The target is a bacterial Cupin 2 barrel domain-containing protein: MSSRPIGRAGSALVTFAPGARTVWHTHPAGQTIIVTAGRGWAQREGRPREEILRGDTIVFDAGERHWHGATATTGMSHIAMTESIDGSAVTWLDPVTDTDYRD

The starting binder is a nanobody (VHH), numbered sequentially along its chain: EVQLLESGGGLVQPGGSLRLSCAASGFTFSSYLMYWVRQAPGKGPEWVSTIKPNDEKTYYADSVKGRFTISRDNSKNTLYLQMNSLRAEDTAVYYCAKADEGVDHNAEDYRGQGTLVTVSS

This is the structural model for those sequences.
């Protein structure tokens, strides 16, 4: 597959202050995140949250509801890699409640 | 360049009301979750409310639920926060924010200077 400067695949560096997190969401083609700094949380719907640390790679499947963010006390940064399908790379769902975040 | 300009703050008595506005530019406003965060003197940032694009579902911190209403007007690229039944503990600088990558509790997303709300008798 040839390299492309823009198109179907995209990437971003995402930085979270302590307590920051995404809303629940899905990706039509899944998402890979690579934690570059700090410590955070990731949670797949129906499962307990998991701590994520610098150097971790987490892969979310297509259509899998999940969220990720920093811990309450330590910031976190990660690279996010996604792919667009029909012009959409993501579906945003509900915000993560403080109860779920603290879990 | 992304710009967010908050306005509508001021001094109000307890039980009063204010409506905050946030004029947005430099991005496709209708495509993003937008949210309000506040920071009281000497305290860390506190998430207040989020509104989703498209279906415009709204979400509130327990401390403001029933008193505050977030809304948006995509035709004017403007986010609003209607604040009713204000209390002294609502005193803070209020910031609107664009939720980059769906992140809605991020102090580093603050883009404007904020607007000061002071609730004092």
């Amino acid at each position: 597959m040839s390299s492309r400067p823009i198109g179907r695949a995209g990437s971003a560096l995402v930085t979270f202050a302590p307590g920051a997190r995404t809303v629940w969401h899905t990706h039509p083609a899944g998402q890979t995140i690579i934690v570059t700094a700090g410590r955070g949380w990731a949670q797949r719907e129906g499962r307990p949250r998991e701590e994520i640390l610098r150097g971790d790679t987490i892969v979310f499947d297509a259509g899998e509801r999940h969220w990720h963010g920093a811990t309450a006390t330590t910031g976190m940064s990660h690279i996010a890699m996604t792919e667009s399908i029909d012009g959409s790379a993501v579906t945003w769902l509900d915000p993560v409640t403080d109860t779920d975040y603290r879990d | 360049e992304v710009q967010l300009l908050e306005s509508g703050g001021g001094l109000v008595q307890p039980g009063g009301s204010l409506r905050l506005s946030c004029a947005a530019s430099g991005f496709t406003f209708s495509s993003y979750l937008m949210y309000w965060v506040r920071q009281a003197p000497g305290k860390g940032p506190e998430w207040v409310s989020t509104i989703k694009p498209n279906d415009e579902k709204t979400y509130y911190a327990d401390s403001v639920k029933g008193r505050f209403t977030i809304s948006r007007d995509n035709s004017k690229n403007t986010l609003y926060l209607q604040m009713n039944s204000l209390r002294a503990e609502d005193t803070a600088v209020y910031y609107c924010a664009k939720a980059d990558e769906g992140v809605d509790h991020n102090a580093e997303d603050y883009r404007g200077q904020g607007t000061l709300v002071t609730v004092s008798s």

The site combines two stretches of the target, roughly Val14 to Val23 and Trp92 to Asp98. The binder's CDR3 follows the first: Gly102 and Asp104 form backbone-to-backbone hydrogen bonds with target Val23 and Arg21, while binder Asn106 bonds to the backbone of target Thr15 and Ala17. Binder Leu33 in CDR1, with Lys52 and Tyr59 in CDR2, meets the second. All structures and binding outcomes here are computed estimates, and none has been measured.

The first candidate puts proline in place of binder Gly102, and predicted binding is weaker. No reliable pose emerges. Proline lacks an amide hydrogen and restricts the backbone, either of which could upset glycine's pairing with target Val23.

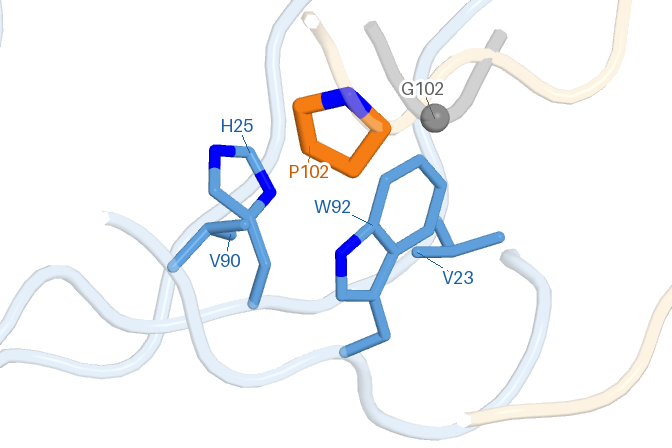
Proline in place of Gly102 near target Val23 and Trp92, with the old residue gray, the new one orange and target residues blue. Here and below, any dashes link polar atoms that lie close in one sampled model; the text goes by what most predictions agree on, which may be fewer bonds.

Isoleucine in place of Glu101 with leucine in place of Glu108 makes a far poorer predicted binder than the start. The glutamates rest against target Val14 and Ala17, so hydrophobic replacements look reasonable, but the complex is too uncertain to show what goes amiss.

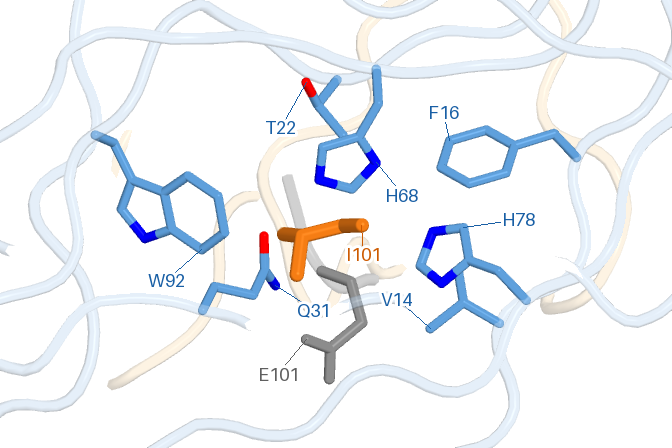
Isoleucine in place of Glu101, near target Val14, Phe16 and Trp92.

With tyrosine in place of Glu101 and valines in place of Asn106 and Glu108, the predicted effect is strongly negative. Valine cannot reproduce asparagine's side-chain hydrogen bonds to the target backbone. That is one possible cost, though the swaps are not separated and the pose is unresolved.

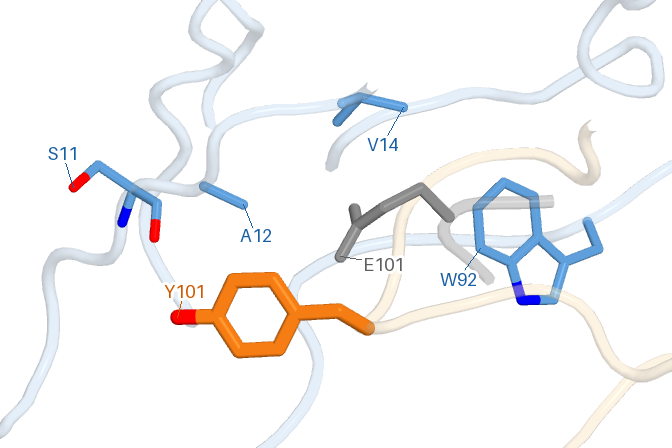
Tyrosine in place of Glu101, laid onto the earlier pose near target Ala12, Val14 and Trp92.

Serine in place of His105 leaves predicted binding much weaker. The histidine lies against target Arg21, and serine is probably too small to cover the same surface, although there is no dependable structure to check.

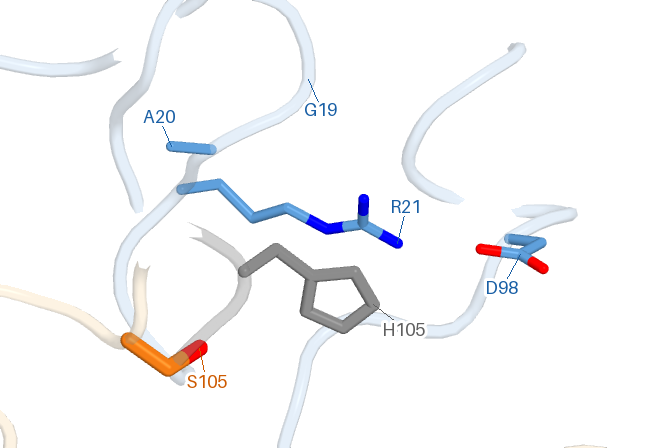
Serine in place of His105, overlaid on the earlier pose by target Arg21 and Asp98.

Asparagine in place of Tyr59 plus aspartate in place of Gly102 is far less likely to bind, by the model, which cannot place it with confidence. Tyr59 hydrogen-bonds to target Asp94 and leans on target Pro95. Losing that ring could hurt, as could adding a charge beside nonpolar target Val23.

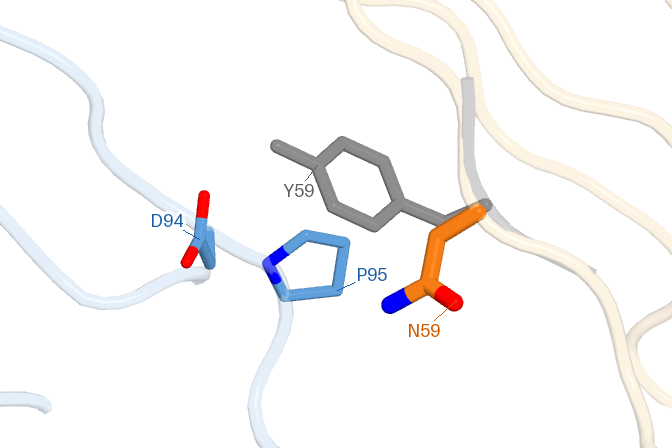
Asparagine in place of Tyr59, set on the earlier pose beside target Asp94 and Pro95.

Threonine in place of Gly102 and glutamine in place of His105 have a large negative predicted effect. The original residues meet target Val23 and Arg21, respectively. A branched side chain may crowd the first contact and a flexible amide may serve the second poorly, but the new arrangement is unclear.

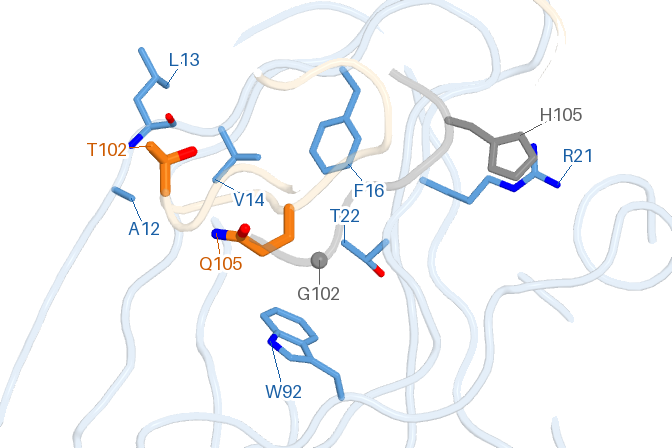
Threonine and glutamine in place of Gly102 and His105, on the earlier pose near target Phe16, Arg21 and Thr22.

Combining isoleucine in place of Leu33 with glycine in place of His105 gives a much poorer predicted binder, with no settled pose. Isoleucine keeps the hydrophobic character facing target Val23 and Trp92, whereas glycine removes the side chain that meets target Arg21 and may loosen the loop.

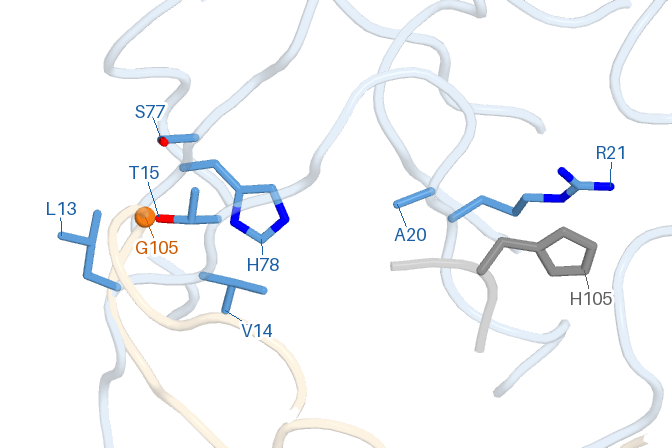
Glycine in place of His105, laid onto the earlier pose near target Ala20 and Arg21.

Predicted binding is also far weaker with valine in place of His105 alone. No convincing complex forms in the model. Taken with serine, this suggests that neither a small polar group nor a small hydrophobe can stand in for the ring against target Arg21.

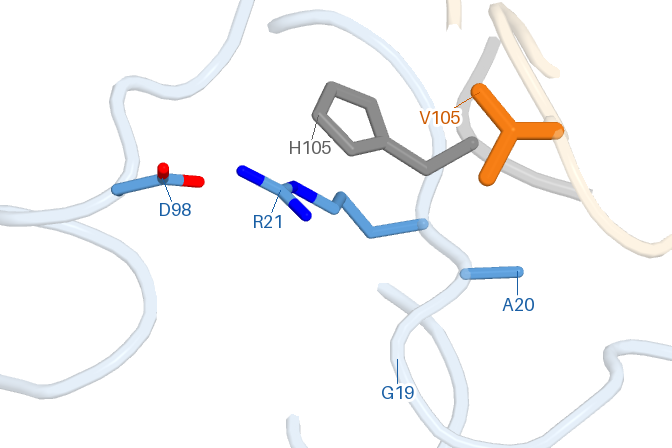
Valine in place of His105, with target Gly19, Ala20, Arg21 and Asp98.

The next candidate has glutamate in place of Gly102, glycine in place of Val103 and histidine in place of Asp104, and the predicted effect is sharply negative. Both backbone-pairing residues change, and the valine that sits against target Phe16, Arg21 and Thr22 disappears. Without a trustworthy pose, the cause stays open.

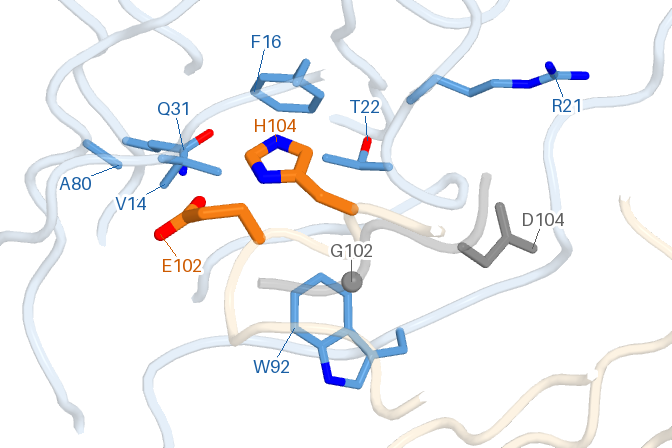
Glutamate and histidine in place of Gly102 and Asp104, on the earlier pose near target Phe16, Arg21 and Trp92.

Leucine in place of Lys52, isoleucine in place of Val103 and tyrosine in place of Asp104 together make a better predicted binder than the start. Leu52 trades lysine's hydrogen bond to the target Trp92 backbone for nonpolar contact with that residue, and still touches target Leu93. Ile103 stays on target Phe16 and Arg21, exchanging Thr22 for Ala20.

Tyr104 keeps the backbone pairing, spreads over target Arg21, Thr22, Val23 and Pro95, and bonds to the backbone of target Val96. Elsewhere, binder Leu33 and Glu108 lose their packing with target Trp92 and Ala17, and binder Tyr59 loses its hydrogen bond to target Asp94. No single swap can take the credit, and all three carry forward in the best design so far.

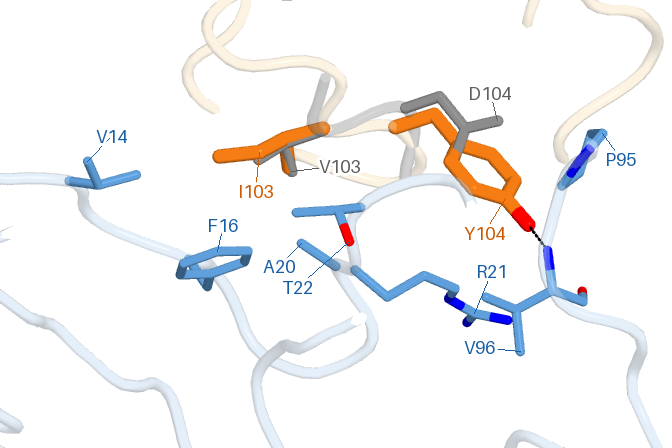
Isoleucine and tyrosine in place of Val103 and Asp104, near target Phe16, Arg21, Pro95 and Val96.

On that background, leucine in place of Pro53 with asparagine in place of Gly102 is much less likely to bind, by the model. Pro53 touches target Trp92 and may stiffen CDR2, while Gly102 pairs with target Val23. Either swap could be responsible, and the binder's placement is uncertain.

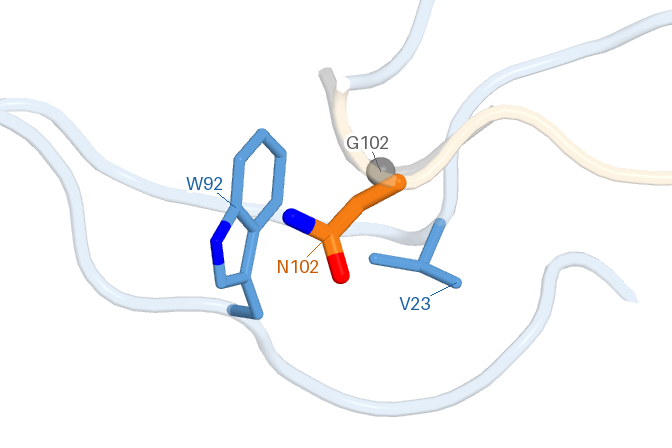
Asparagine in place of Gly102, beside target Val23 and Trp92.

Prolines in place of His105 and Ala107, plus leucine in place of Glu108, weaken predicted binding greatly. Ala107 and Glu108 only graze the target, so losing histidine's contact with target Arg21 or distorting the loop are plausible causes, though no firm pose supports either.

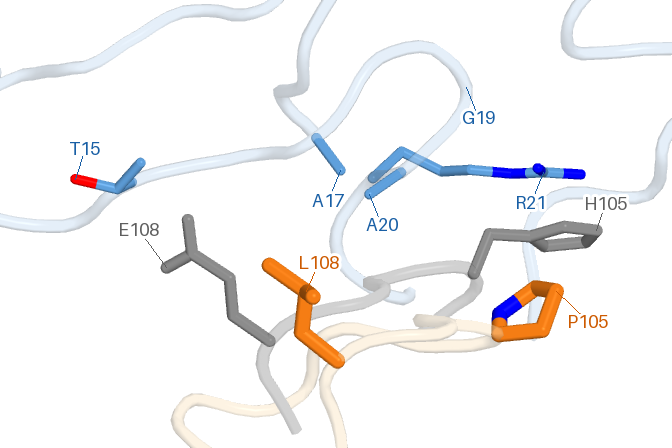
Proline and leucine in place of His105 and Glu108, near target Thr15, Ala17 and Arg21.

Aspartate in place of Ile103 yields a far poorer predicted binder that cannot be positioned reliably. Isoleucine nestles against target Phe16, Ala20 and Arg21. Burying a carboxylate there probably costs more than the nearby arginine can repay.

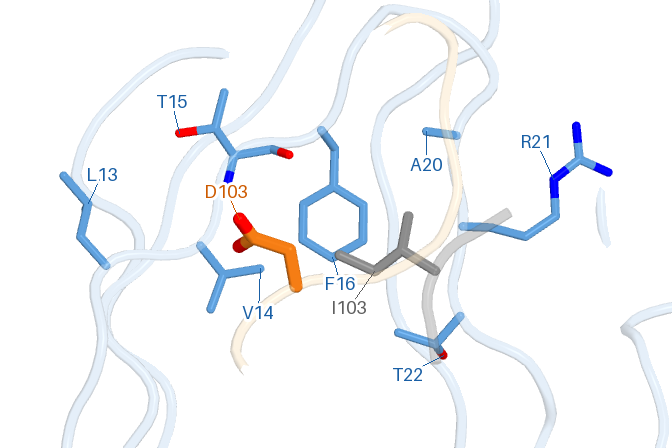
Aspartate in place of Ile103, overlaid on the earlier pose by target Phe16, Ala20 and Arg21.

With threonine in place of Tyr104, predicted binding is much stronger, and this becomes the best design so far. The backbone pairing with target Arg21 survives, while tyrosine's other contacts go. Binder Thr50 now reaches target Pro95, suggesting that the smaller residue lets the surfaces settle together more comfortably.

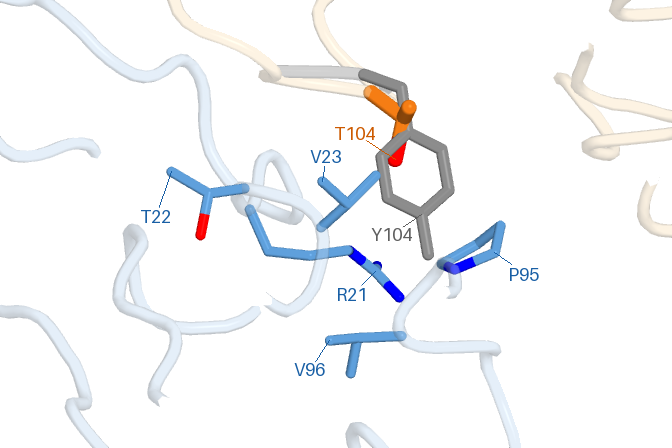
Threonine in place of Tyr104, with target Arg21, Thr22, Val23 and Pro95.

Isoleucine in place of Leu33 and valine in place of Ile103 have a positive predicted effect, and both are kept. Ile33 touches target Trp92 as well as Val23, where leucine in the preceding design reaches only Val23. Position 103 returns to its starting residue and stays on target Phe16. The regained tryptophan contact may help, but neither swap is tested alone.

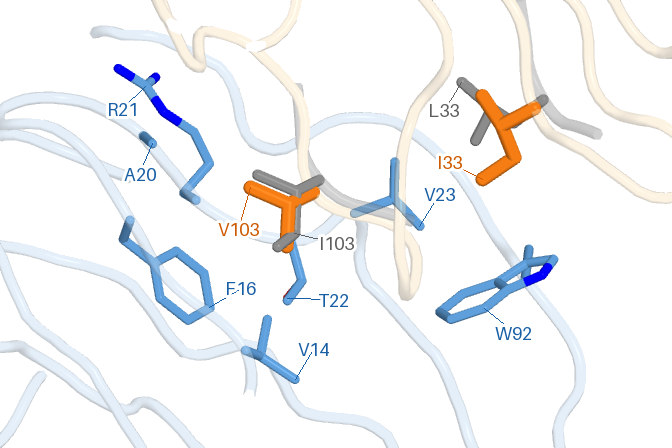
Isoleucine in place of Leu33 and valine in place of Ile103, near target Phe16, Val23 and Trp92.

Phenylalanine in place of Thr104 is a much poorer predicted binder than the best design so far. In that design, threonine adds a side-chain hydrogen bond to the target Arg21 backbone. Phenylalanine loses it, while keeping the backbone pairing and reaching target Thr22, Val23 and Pro95. As with tyrosine, touching more of the target does not seem to mean fitting it better.

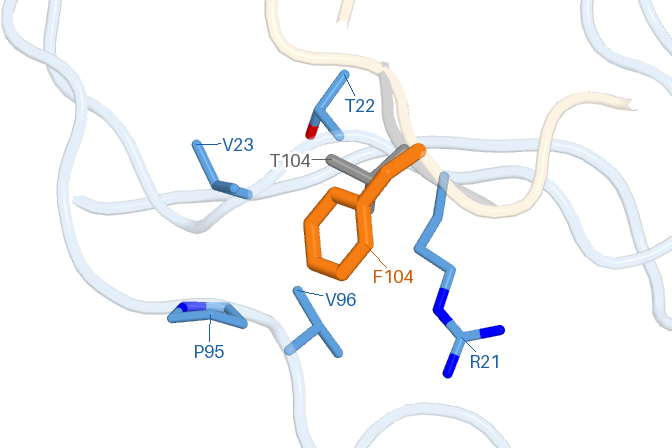
Phenylalanine in place of Thr104, beside target Arg21, Thr22, Val23 and Pro95.

Valine in place of His105, now tried on the best design so far, again makes predicted binding far weaker. Here valine still touches target Arg21, so the contacts alone do not explain the drop. Histidine's flat ring may suit arginine in a way that a branched side chain cannot.

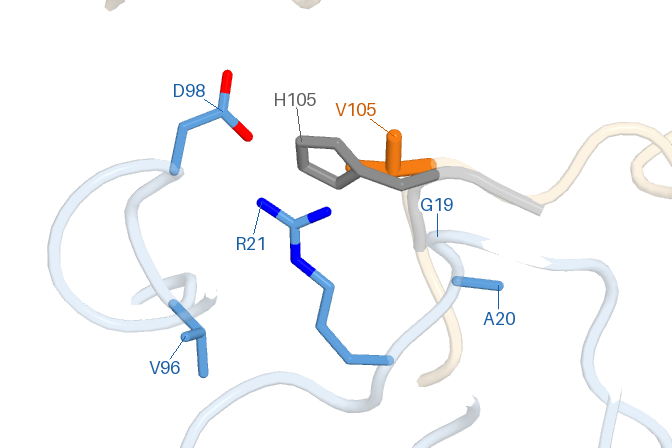
Valine in place of His105, near target Arg21, Val96 and Asp98.

A candidate with tyrosine in place of Ile33, isoleucine in place of Leu52 and asparagine in place of Tyr59 is far less likely to bind, by the model. Tyr33 retains the old contacts and adds a hydrogen bond to the target Leu93 backbone. However, Ile52 leaves target Trp92 and only brushes Leu93, Asn59 keeps target Pro95 but loses Asp94, and binder Asn106 loses its bond to target Thr15. These losses plausibly outweigh the new bond.

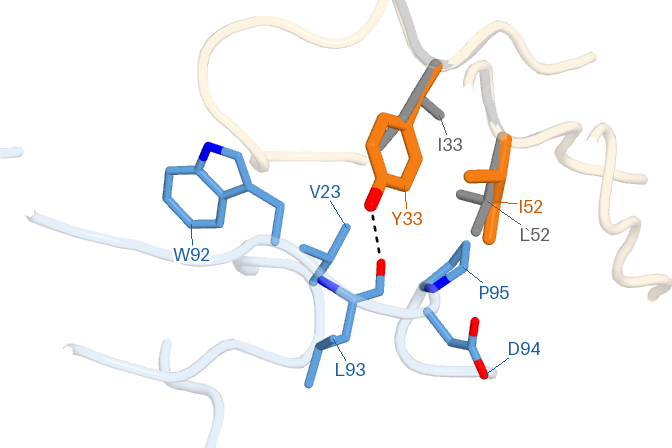
Tyrosine and isoleucine in place of Ile33 and Leu52 near target Val23, Trp92 and Leu93, with the old binder laid onto the new pose.

The best design overall, a far better predicted binder than the start, differs from it by Ile33, Leu52 and Thr104: EVQLLESGGGLVQPGGSLRLSCAASGFTFSSYIMYWVRQAPGKGPEWVSTILPNDEKTYYADSVKGRFTISRDNSKNTLYLQMNSLRAEDTAVYYCAKADEGVTHNAEDYRGQGTLVTVSS

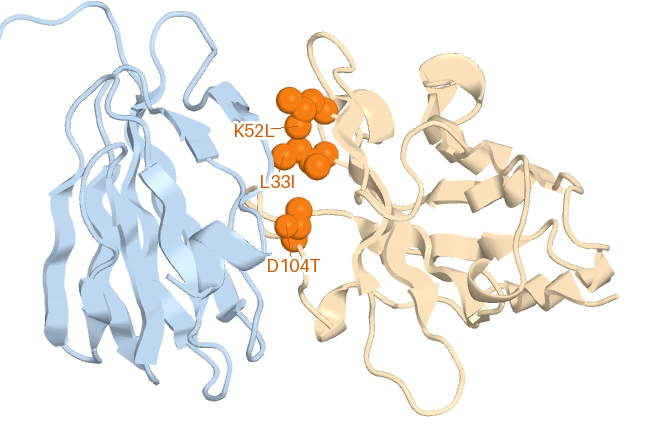
The whole final complex, with the target pale blue, the binder pale orange and side chains that differ from the start as orange spheres.

For this target, the predictions favor a CDR3 that pairs its backbone with target Arg21 and Val23. On the binder, that means glycine at 102, a compact hydrophobe at 103 against target Phe16, and a small hydroxyl-bearing threonine at 104. Histidine at 105 covers target Arg21, and asparagine at 106 bonds to the backbone of target Thr15 and Ala17. Alongside the loop, they favor nonpolar binder Ile33, Leu52 and Pro53 around target Trp92, with binder Trp47, Thr50 and Tyr59 around target Pro95.

The clearest things to avoid, judging by single swaps in the binder, are proline at 102, aspartate at 103, tyrosine or phenylalanine instead of threonine at 104, and serine or valine at 105. Other replacements for Gly102, hydrophobic swaps at Glu101, Asn106 and Glu108, and asparagine at 59 also fare poorly in the model, but only ever appear in combinations, so their individual costs are less certain.